Antibody Fv variants against an ArnR1-like winged helix-turn-helix protein

The target is the ArnR1-like winged helix-turn-helix domain-containing protein of Candidatus Nitrosocosmicus oleophilus.

Target sequence: MLLSLKEDLIVKILEISKEGIAKSKIFESLTYLSKSQINRTLAYIVDNRMLQFTEINLQYVTTDKGLSYLEDRYNQKL

Starting Fv, with heavy chain (HC) and light chain (LC) each numbered sequentially: VH: QVQLVESGGGLVKPGGSLRLSCAASGFTFSSYWMTWIRQAPGQGLEWVSYISADGGKIYYADSVKGRFTISRDNAKNSLFLQMNSLRVEDTAVYYCARSRNPYTFRVWGQGTTVTVSS VL: DIQMTQSPSSLSASVGDRVTITCRASQSIYLSLNWYQQKPGKAPKLLIYAAIILQSGVPSRFSGSGSGTDFTLTISSLQPEDFATYYCQQHLLRTPTTFGQGTRLEIK

Co-folded model of the target and the binder:
């Protein structure tokens, strides 16, 4: 249950970041979560190379590894 | 500022050919995927083709495979659609659109009209 | 291919009304859904992406909800400039992108 809830947030962040999204927009869209929880999850996903931060655009972008993670999760839940 | 302008539409007979162009300005063209989307008169939107930022990945809708060729010239900030063996059902307004990936079309041109009729 | 079915096909409403438009996918697309607005003679304009994220510059009266197969676009208080046709678009990974047939929103 706890791991599943964290994985749901990982999936959601990867999905909204597929084309690049600013951190402020993530906060605006996930208002039911604390900034600390979102920041920790972003750090985890970046450290696992499923998400990258681009300095030029100041955006998070889902990597190819992140897209593969999404595909694996889709197949498990379908 | 950021702008896409399509051209090359016109009236053509079935079996004919047209080449559409899309001129881009106000952004780094080579950093974006480009897409053609069409809309038949009084109808909805239909995806036609994508091309990746470097031109290395190209995808087509089944309805146009083998007849249409998408290309880009990053030095000239231009996107193209070569349309061969045109059919009446290809009649539409053709839009070019910009995206970071082939998912979301954030910037659109105003469209160019292609009419295929006898 | 994934079929997108919008409901209703057309809708009449008055300024100030709350309007909902729905889009249903023939299979789960998770959050891989966008909403566009199109006015006559103009190109579509992005409103909502990833089912729930409001595009920059779009008024906050627009919102998107749903995931999986059932999605809703809501306009909380209809304005005169909101009379247009609305399209959903699915973009699930490894699928050809497809659009709903459109919902025409007209003045009552």
């Amino acid at each position: 249950m706890l791991l599943s809830l964290k994985e749901d947030l990982i999936v959601k962040i990867l999905e909204i970041s597929k084309e690049g999204i600013a951190k402020s927009k993530i906060f605006e869209s996930l208002t039911y979560l604390s900034k600390s929880q979102i920041n920790r999850t972003l750090a985890y996903i970046v450290d696992n190379r499923m998400l990258q931060f681009t300095e030029i655009n100041l955006q998070y972008v889902t990597t190819d590894k992140g897209l593969s993670y999404l595909e694996d999760r889709y197949n498990q839940k379908l | 500022q950021v702008q896409l302008v399509e051209s090359g539409g016109g009236l053509v007979k079935p079996g004919g050919s047209l080449r559409l162009s899309c001129a881009a300005s106000g952004f780094t063209f080579s950093s974006y995927w480009m897409t053609w989307i069409r809309q038949a008169p009084g109808q909805g939107l239909e995806w036609v083709s994508y091309i990746s930022a470097d031109g290395g990945k190209i995808y087509y809708a089944d309805s146009v495979k083998g007849r249409f060729t998408i290309s880009r010239d990053n030095a000239k900030n231009s996107l193209f659609l070569q349309m061969n063996s045109l059919r009446v059902e290809d009649t539409a307004v053709y839009y070019c659109a910009r995206s970071r990936n082939p998912y979301t079309f954030r910037v659109w041109g105003q469209g160019t009209t292609v009419t295929v009729s006898s | 291919d994934i079929q997108m079915t919008q409901s209703p096909s057309s809708l009449s409403a008055s300024v100030g009304d709350r309007v909902t438009i729905t889009c249903r996918a023939s299979q789960s697309i998770y959050l891989s859904l966008n909403w566009y607005q199109q006015k006559p003679g103009k190109a579509p304009k992005l409103l909502i992406y990833a089912a729930i994220i409001l595009q920059s510059g779009v008024p906050s009266r627009f919102s998107g909800s749903g995931s999986g197969t059932d999605f809703t676009l809501t306009i909380s208080s209809l304005q005169p400039e909101d009379f247009a046709t609305y399209y959903c678009q699915q973009h699930l990974l490894r699928t050809p992108t497809t659009f709903g047939q459109g919902t025409r929103l007209e003045i009552k």

No experiment stands behind the structures or binding outcomes described here; all are computed predictions.

Variant 1. Combining HC I58T and T104S with LC L92R and R94G seems, in the model, to enhance affinity over the starting design. In CDR-H3, HC Ser104 keeps the threonine's backbone and side-chain hydrogen bonds to Glu19, a target loop residue, so the methyl group looks dispensable. In CDR-L3, LC Arg92 lies against target Tyr74 as the leucine did, while LC Gly94 gives up a salt bridge to target Glu71. HC residue 58 has no steady contact either way. Nearby, target Glu15 trades a hydrogen bond with the LC Leu31 backbone for one with LC Ser32. These contacts do not explain the gain. This design becomes the template, the best so far and the base for further edits.

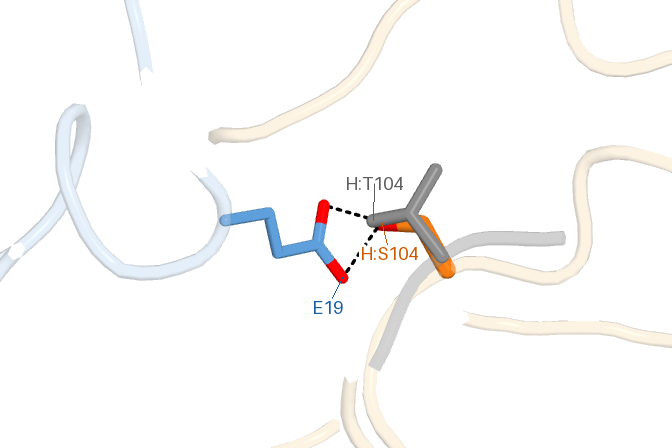
HC T104S beside target Glu19, with the old side chain in gray, the new one in orange and the target in blue. Here and below, any dashes link polar atoms that lie close in one sampled model; the description keeps to bonds found in a majority of the models.

Variant 2. After HC N101E, HC R106W and LC I52V, the binder is predicted to show a large loss in affinity relative to the template. No reliable pose emerges, so only the old contacts can guide us. HC Arg106 pairs with target Glu19, HC Asn101 grazes target Lys18 and Glu19, and LC Ile52 brushes target Leu30. Putting an acid near Glu19 while replacing its cationic partner with a bulky indole is plausibly a poor match. The template stays.

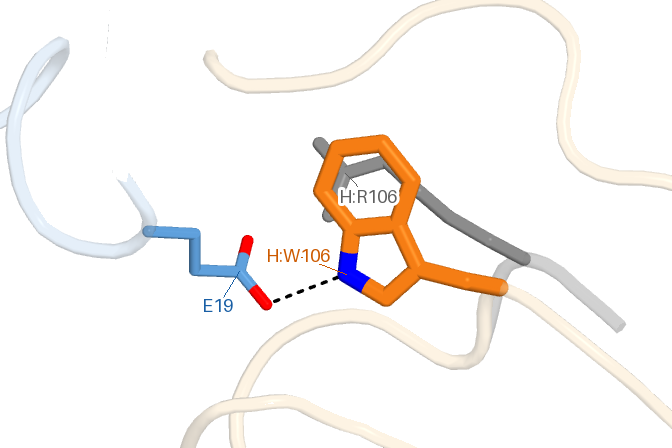
HC R106W beside target Glu19.

Variant 3. The variant with HC R100K, N101M and R106K plus LC I52L is expected to lose affinity for the target. HC Met101 now rests on target Glu19, but HC Lys106 only skims the carboxylate with which the arginine formed a salt bridge. HC Lys100 loses the arginine's faint contacts with target Glu19 and Asn57, and LC Leu52 makes no steady contact. A greasy side chain may be poor compensation for weaker polar contacts around an acid, though no single edit can be blamed. None is kept.

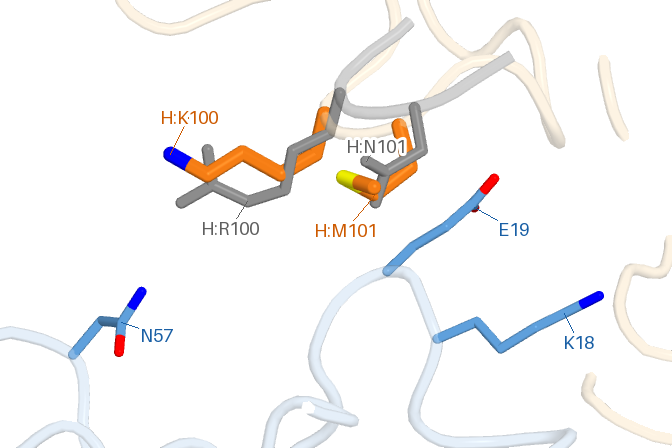
HC N101M and R100K with target Lys18, Glu19 and Asn57.

Variant 4. Benchmarked against the template, the LC Y30E and I52Q variant comes out far lower in predicted binding. The model cannot place it with confidence. In the template, LC Tyr30 of CDR-L1 leans on target Tyr74 and Lys77, whereas LC Ile52 is marginal. Glutamate would put a charge where a ring covered a partly nonpolar surface, not far from target Glu15. That is my likelier suspect, but both edits are dropped.

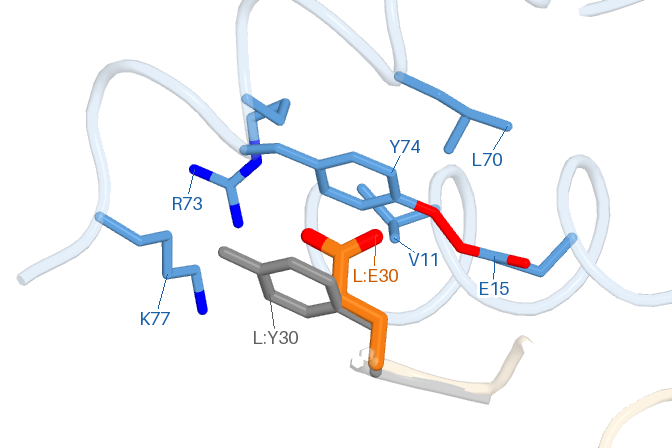
LC Y30E, laid onto the template's pose, with target Val11, Glu15, Leu70, Arg73, Tyr74 and Lys77.

Variant 5. Carrying LC S32V and Y49S, the binder is predicted to bind far worse than the template. Again there is no dependable pose. The template's LC Ser32 hydrogen-bonds to both Glu15 and Lys18 on a target helix, which valine's side chain cannot do. LC Tyr49, a framework residue, lightly touches target Ile16, Glu19 and Ile21, and serine would remove most of its bulk. Either the missing hydroxyl at LC 32 or the gap at LC 49 could matter, and the template is unchanged.

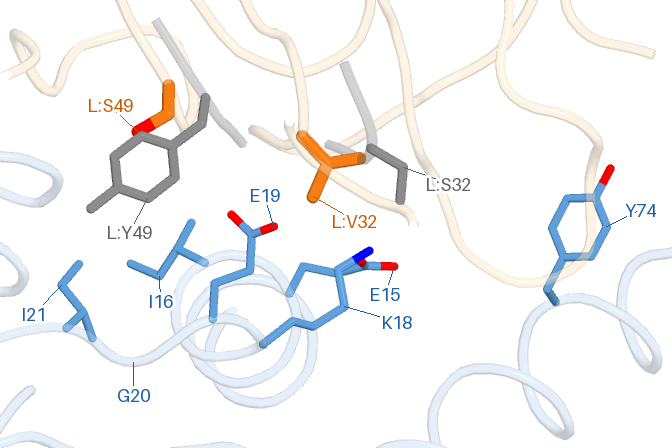
LC S32V and Y49S with target Glu15, Ile16, Lys18, Glu19 and Ile21.

Variant 6. The set HC N101F, S104Y and R106K with LC H91W seems to diminish modelled affinity sharply. It yields no trustworthy complex. In the template, HC Ser104 hydrogen-bonds to target Glu19, LC His91 hydrogen-bonds to target Lys18, and HC Asn101 sits at the edge of both. Three large aromatic side chains now converge on those neighboring charged residues, while HC 106 loses its guanidinium. Crowding of a closely fitted polar site is a reasonable guess. The edits are discarded.

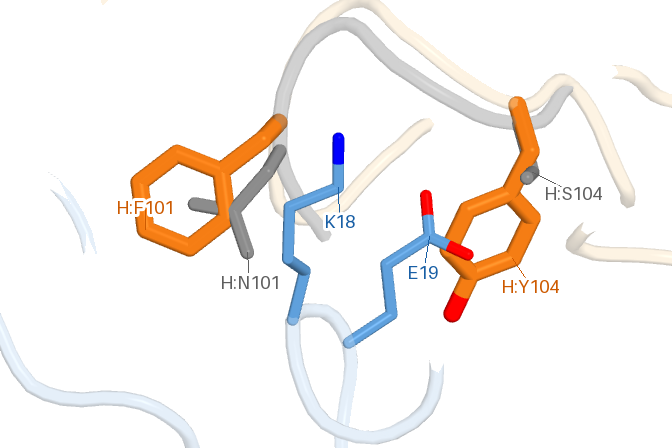
HC N101F and S104Y, laid onto the template's pose, with target Lys18 and Glu19.

Variant 7. After HC D54R and N101G, the binder should, by prediction, show a gain in affinity over the template. HC residue 54, in CDR-H2, has no steady target contact as either aspartate or arginine. HC Gly101 sheds the asparagine's glancing contacts with target Lys18 and Glu19, and neighboring HC Arg100 now settles against Glu19. Glycine may give CDR-H3 room to fit, consistent with the poor showing of variants bearing glutamate, methionine or phenylalanine there. A longer-range effect of the charge reversal cannot be excluded. Both edits enter the template.

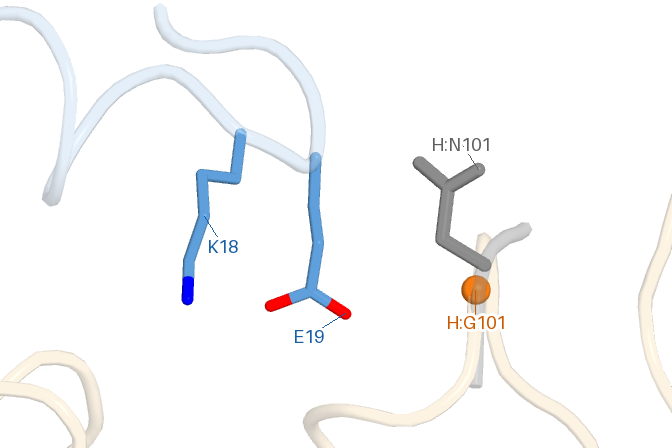
HC N101G beside target Lys18 and Glu19.

Variant 8. The LC Y30V, I52T and L93I variant is predicted to gain affinity for the target. LC Val30 keeps the tyrosine's contact with target Tyr74 and adds Val11 and Lys12. LC Ile93 retains the leucine's contacts with target Leu67 and Leu70, leaves Tyr74, and picks up Glu15, Lys18 and Glu71, with a backbone hydrogen bond to Glu15. LC Thr52 remains peripheral, near target Glu28 and Ser29.

The surroundings adjust too. LC His91 adds a backbone hydrogen bond to target Lys18, and LC Leu31 moves from target Glu15 to Ile16, while LC Ile53 leaves Ile16 and LC Ser32 loses a hydrogen bond to target Tyr74. I infer that the compact, beta-branched residues at LC 30 and 93 seat the loops more snugly across the target's helices. All three edits are carried forward.

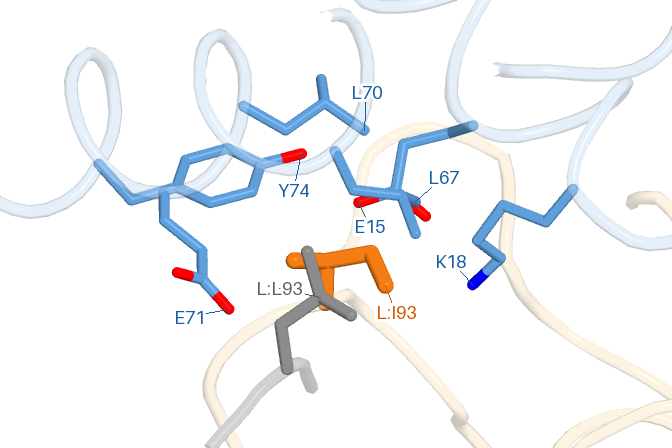
LC L93I with target Glu15, Lys18, Leu67, Leu70, Glu71 and Tyr74.

Variant 9. Set against the template, the variant with HC S104G and LC Y49L, I53F and I93L falls far lower in computed binding. The pose shifts. HC Gly104 loses the serine's hydrogen bonds to target Glu19, and the HC Arg106 salt bridge goes too. LC Leu93 regains target Tyr74 but loses Glu15 and Leu70, while LC Val30 lets go of target Val11 and Lys12. LC Leu49 now meets target Glu19, and LC Phe53 trades target Ser29 for Ile16 and Ile21. The new packing apparently cannot replace the lost polar anchors, and the template stands.

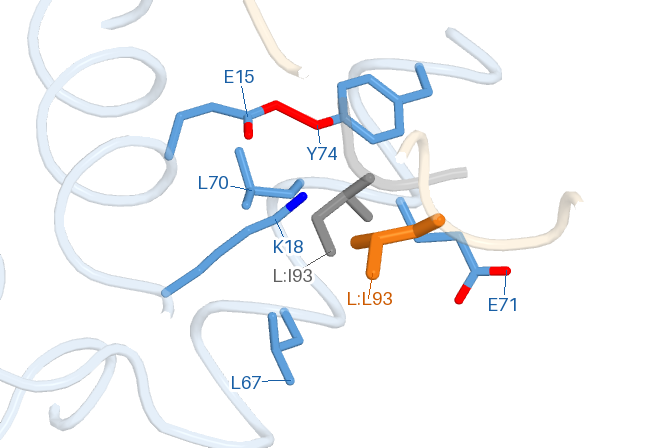
LC I93L with target Glu15, Lys18, Leu67, Leu70, Glu71 and Tyr74.

Variant 10. Carrying HC Y103F, HC R106K and LC T52S, the binder is expected to bind about as well as the template. HC Phe103 covers target Lys18 and Glu19 just as the tyrosine does, suggesting that the ring matters more than its hydroxyl. LC Ser52 stays at the fringe. HC Lys106 has no steady target contact, so the arginine's salt bridge to Glu19 seems expendable here, and R106K alone may not account for the losses in variants 3 and 6. With no clear gain, the template is retained.

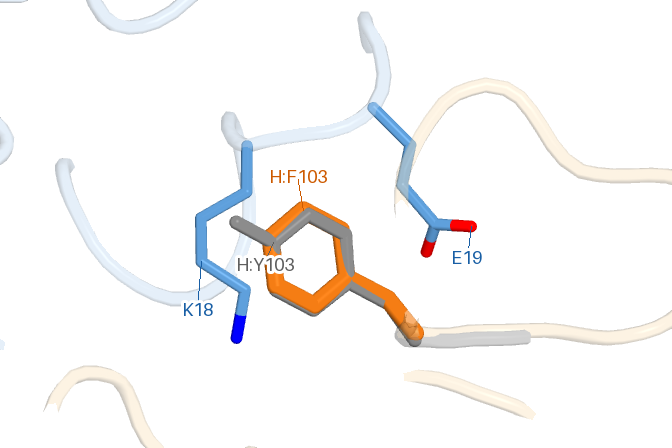
HC Y103F against target Lys18 and Glu19.

Variant 11. Pairing HC S104I with LC L31T seems to diminish predicted affinity severely. No convincing pose is found. Isoleucine lacks the hydroxyl that HC Ser104 offers target Glu19, and it would bring a bulky hydrocarbon up to the carboxylate. Threonine is shorter and more polar than LC Leu31, which nestles against target Lys12 and Ile16. Either edit could undermine the fit, and neither is adopted.

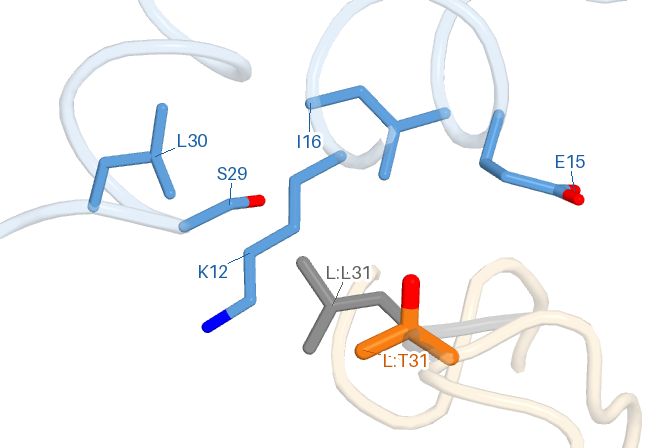
LC L31T with target Lys12, Glu15, Ile16, Ser29 and Leu30.

Variant 12. After HC Y103M and LC T52N, R92K and I93P, the binder is modelled to show a steep loss in affinity relative to the template. Its placement is too uncertain to read new contacts. Proline has no amide hydrogen, so it cannot preserve the backbone bond from LC Ile93 to target Glu15, and it may also distort CDR-L3. The other edits remove the ring over target Lys18 and Glu19, alter the side chain on target Tyr74 and change a fringe position. Proline is the most obvious suspect, though it is not tested alone. The template stays.

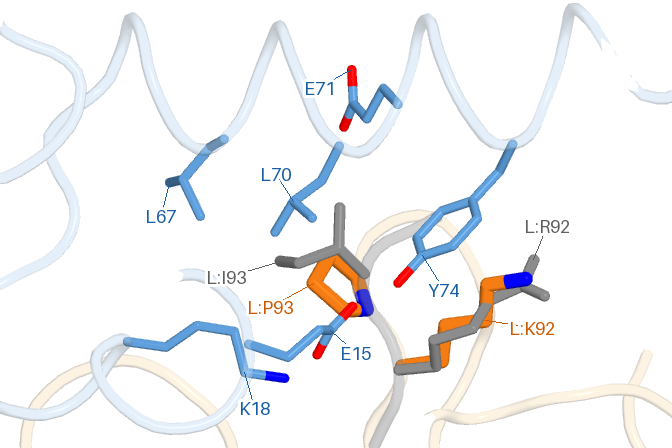
LC I93P and R92K, laid onto the template's pose, with target Glu15, Lys18, Leu67, Leu70, Glu71 and Tyr74.

Variant 13. The LC V30R and H91N variant is predicted to lose much of its affinity for the target. LC Asn91 preserves the histidine's hydrogen bonds to target Lys18. LC Arg30 still touches target Val11 and Tyr74, but exchanges Lys12 for Glu15 and brings its charge close to target Arg73. Meanwhile LC Ile93 loses both its packing and its backbone bond to Glu15. The long cation probably disturbs a site that valine fills neatly, with repulsion perhaps adding to the cost. Neither edit is kept.

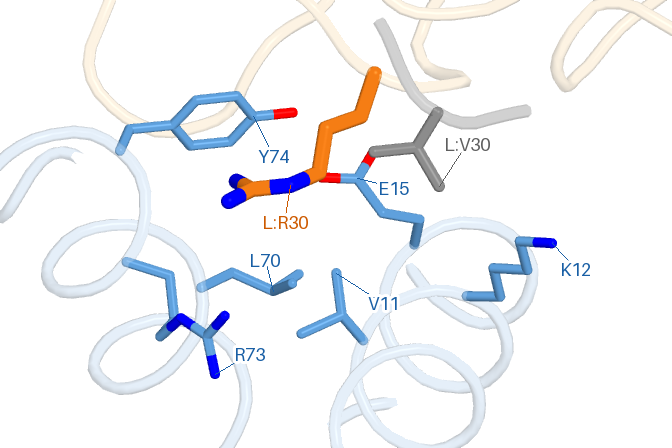
LC V30R with target Val11, Lys12, Glu15, Leu70, Arg73 and Tyr74.

Variant 14. Compared with the template, the LC V30R and H91D variant comes out lower in predicted binding. Two new salt bridges form, LC Arg30 to target Glu15 and LC Asp91 to target Lys18, but the pose shifts and Arg30 lacks the valine's contacts with target Val11 and Lys12. HC Ser104 and Arg106 lose their bonds to target Glu19, which turns to the backbone of HC Arg100 and Gly101, while Arg100 reaches target Val61. The deficit is smaller than in variant 13, so aspartate may suit LC 91 better than asparagine in this setting. Still, the ion pairs do not appear to repay the rearrangement, and the template holds.

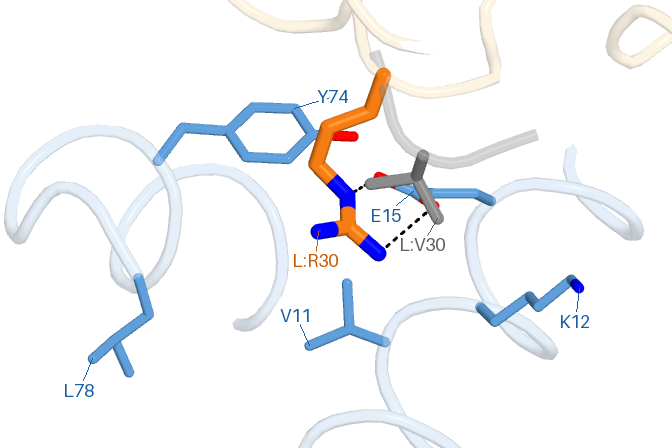
LC V30R with target Val11, Lys12, Glu15, Tyr74 and Leu78.

Variant 15. Carrying LC V30P and R92F, the binder is computed to bind far worse than the template. LC Phe92 meets target Tyr74 as the arginine does. LC Pro30 also keeps Tyr74 but loses target Val11 and Lys12, and LC Ile93 again loses its packing and backbone bond to target Glu15. Contact with Tyr74 evidently is not enough, and the edits may pull both loops off the helix bearing Glu15. They are not retained.

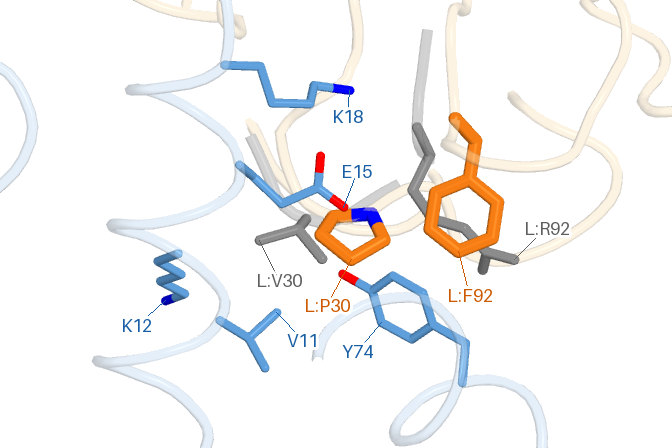
LC V30P and R92F with target Val11, Lys12, Glu15, Lys18 and Tyr74.

The best design overall is variant 8, with a confidently modelled interface and predicted binding far better than the start. It carries HC D54R, I58T, N101G and T104S, and LC Y30V, I52T, L92R, L93I and R94G.

Final sequence: VH: QVQLVESGGGLVKPGGSLRLSCAASGFTFSSYWMTWIRQAPGQGLEWVSYISARGGKTYYADSVKGRFTISRDNAKNSLFLQMNSLRVEDTAVYYCARSRGPYSFRVWGQGTTVTVSS VL: DIQMTQSPSSLSASVGDRVTITCRASQSIVLSLNWYQQKPGKAPKLLIYAATILQSGVPSRFSGSGSGTDFTLTISSLQPEDFATYYCQQHRIGTPTTFGQGTRLEIK

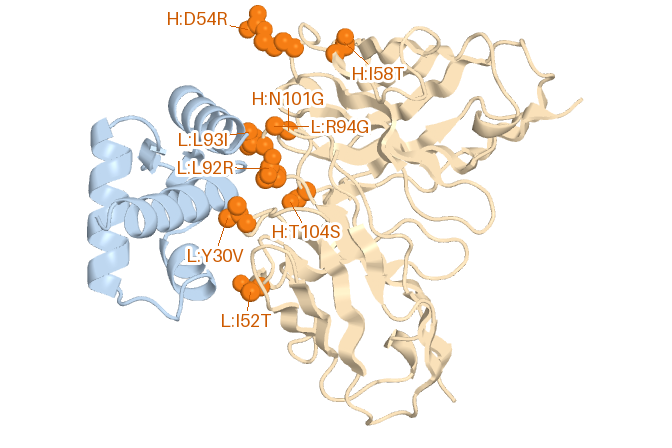
The whole final complex, with the target in pale blue, the binder in pale orange and side chains that differ from the start as orange spheres.

The predictions favor a binder that holds target Glu15, Lys18 and Glu19 with closely fitted hydrogen bonds. That means a small hydroxyl residue at HC 104 for Glu19, serine at LC 32 and a free backbone amide at LC 93 for Glu15, and histidine at LC 91 for Lys18. An aromatic ring at HC 103 covers Lys18 and Glu19, with glycine favored at HC 101. HC Arg106 adds a salt bridge to Glu19, although one variant does about as well without it.

Around this polar center, the models prefer aliphatic side chains: LC Val30 on target Val11, Lys12 and Tyr74, LC Leu31 on target Lys12 and Ile16, and LC Ile93 spanning target Glu15, Lys18, Leu67, Leu70 and Glu71. LC Ala50 on target Ile16, LC Ile53 on target Lys25 and Ser29, and LC Arg92 on target Tyr74 complete the rim. Since edits always came in groups, these preferences are inferences. The predictions argue against bulk at HC 101 or 104, charge at LC 30, proline at LC 30 or 93, and new salt bridges bought at the expense of the existing fit.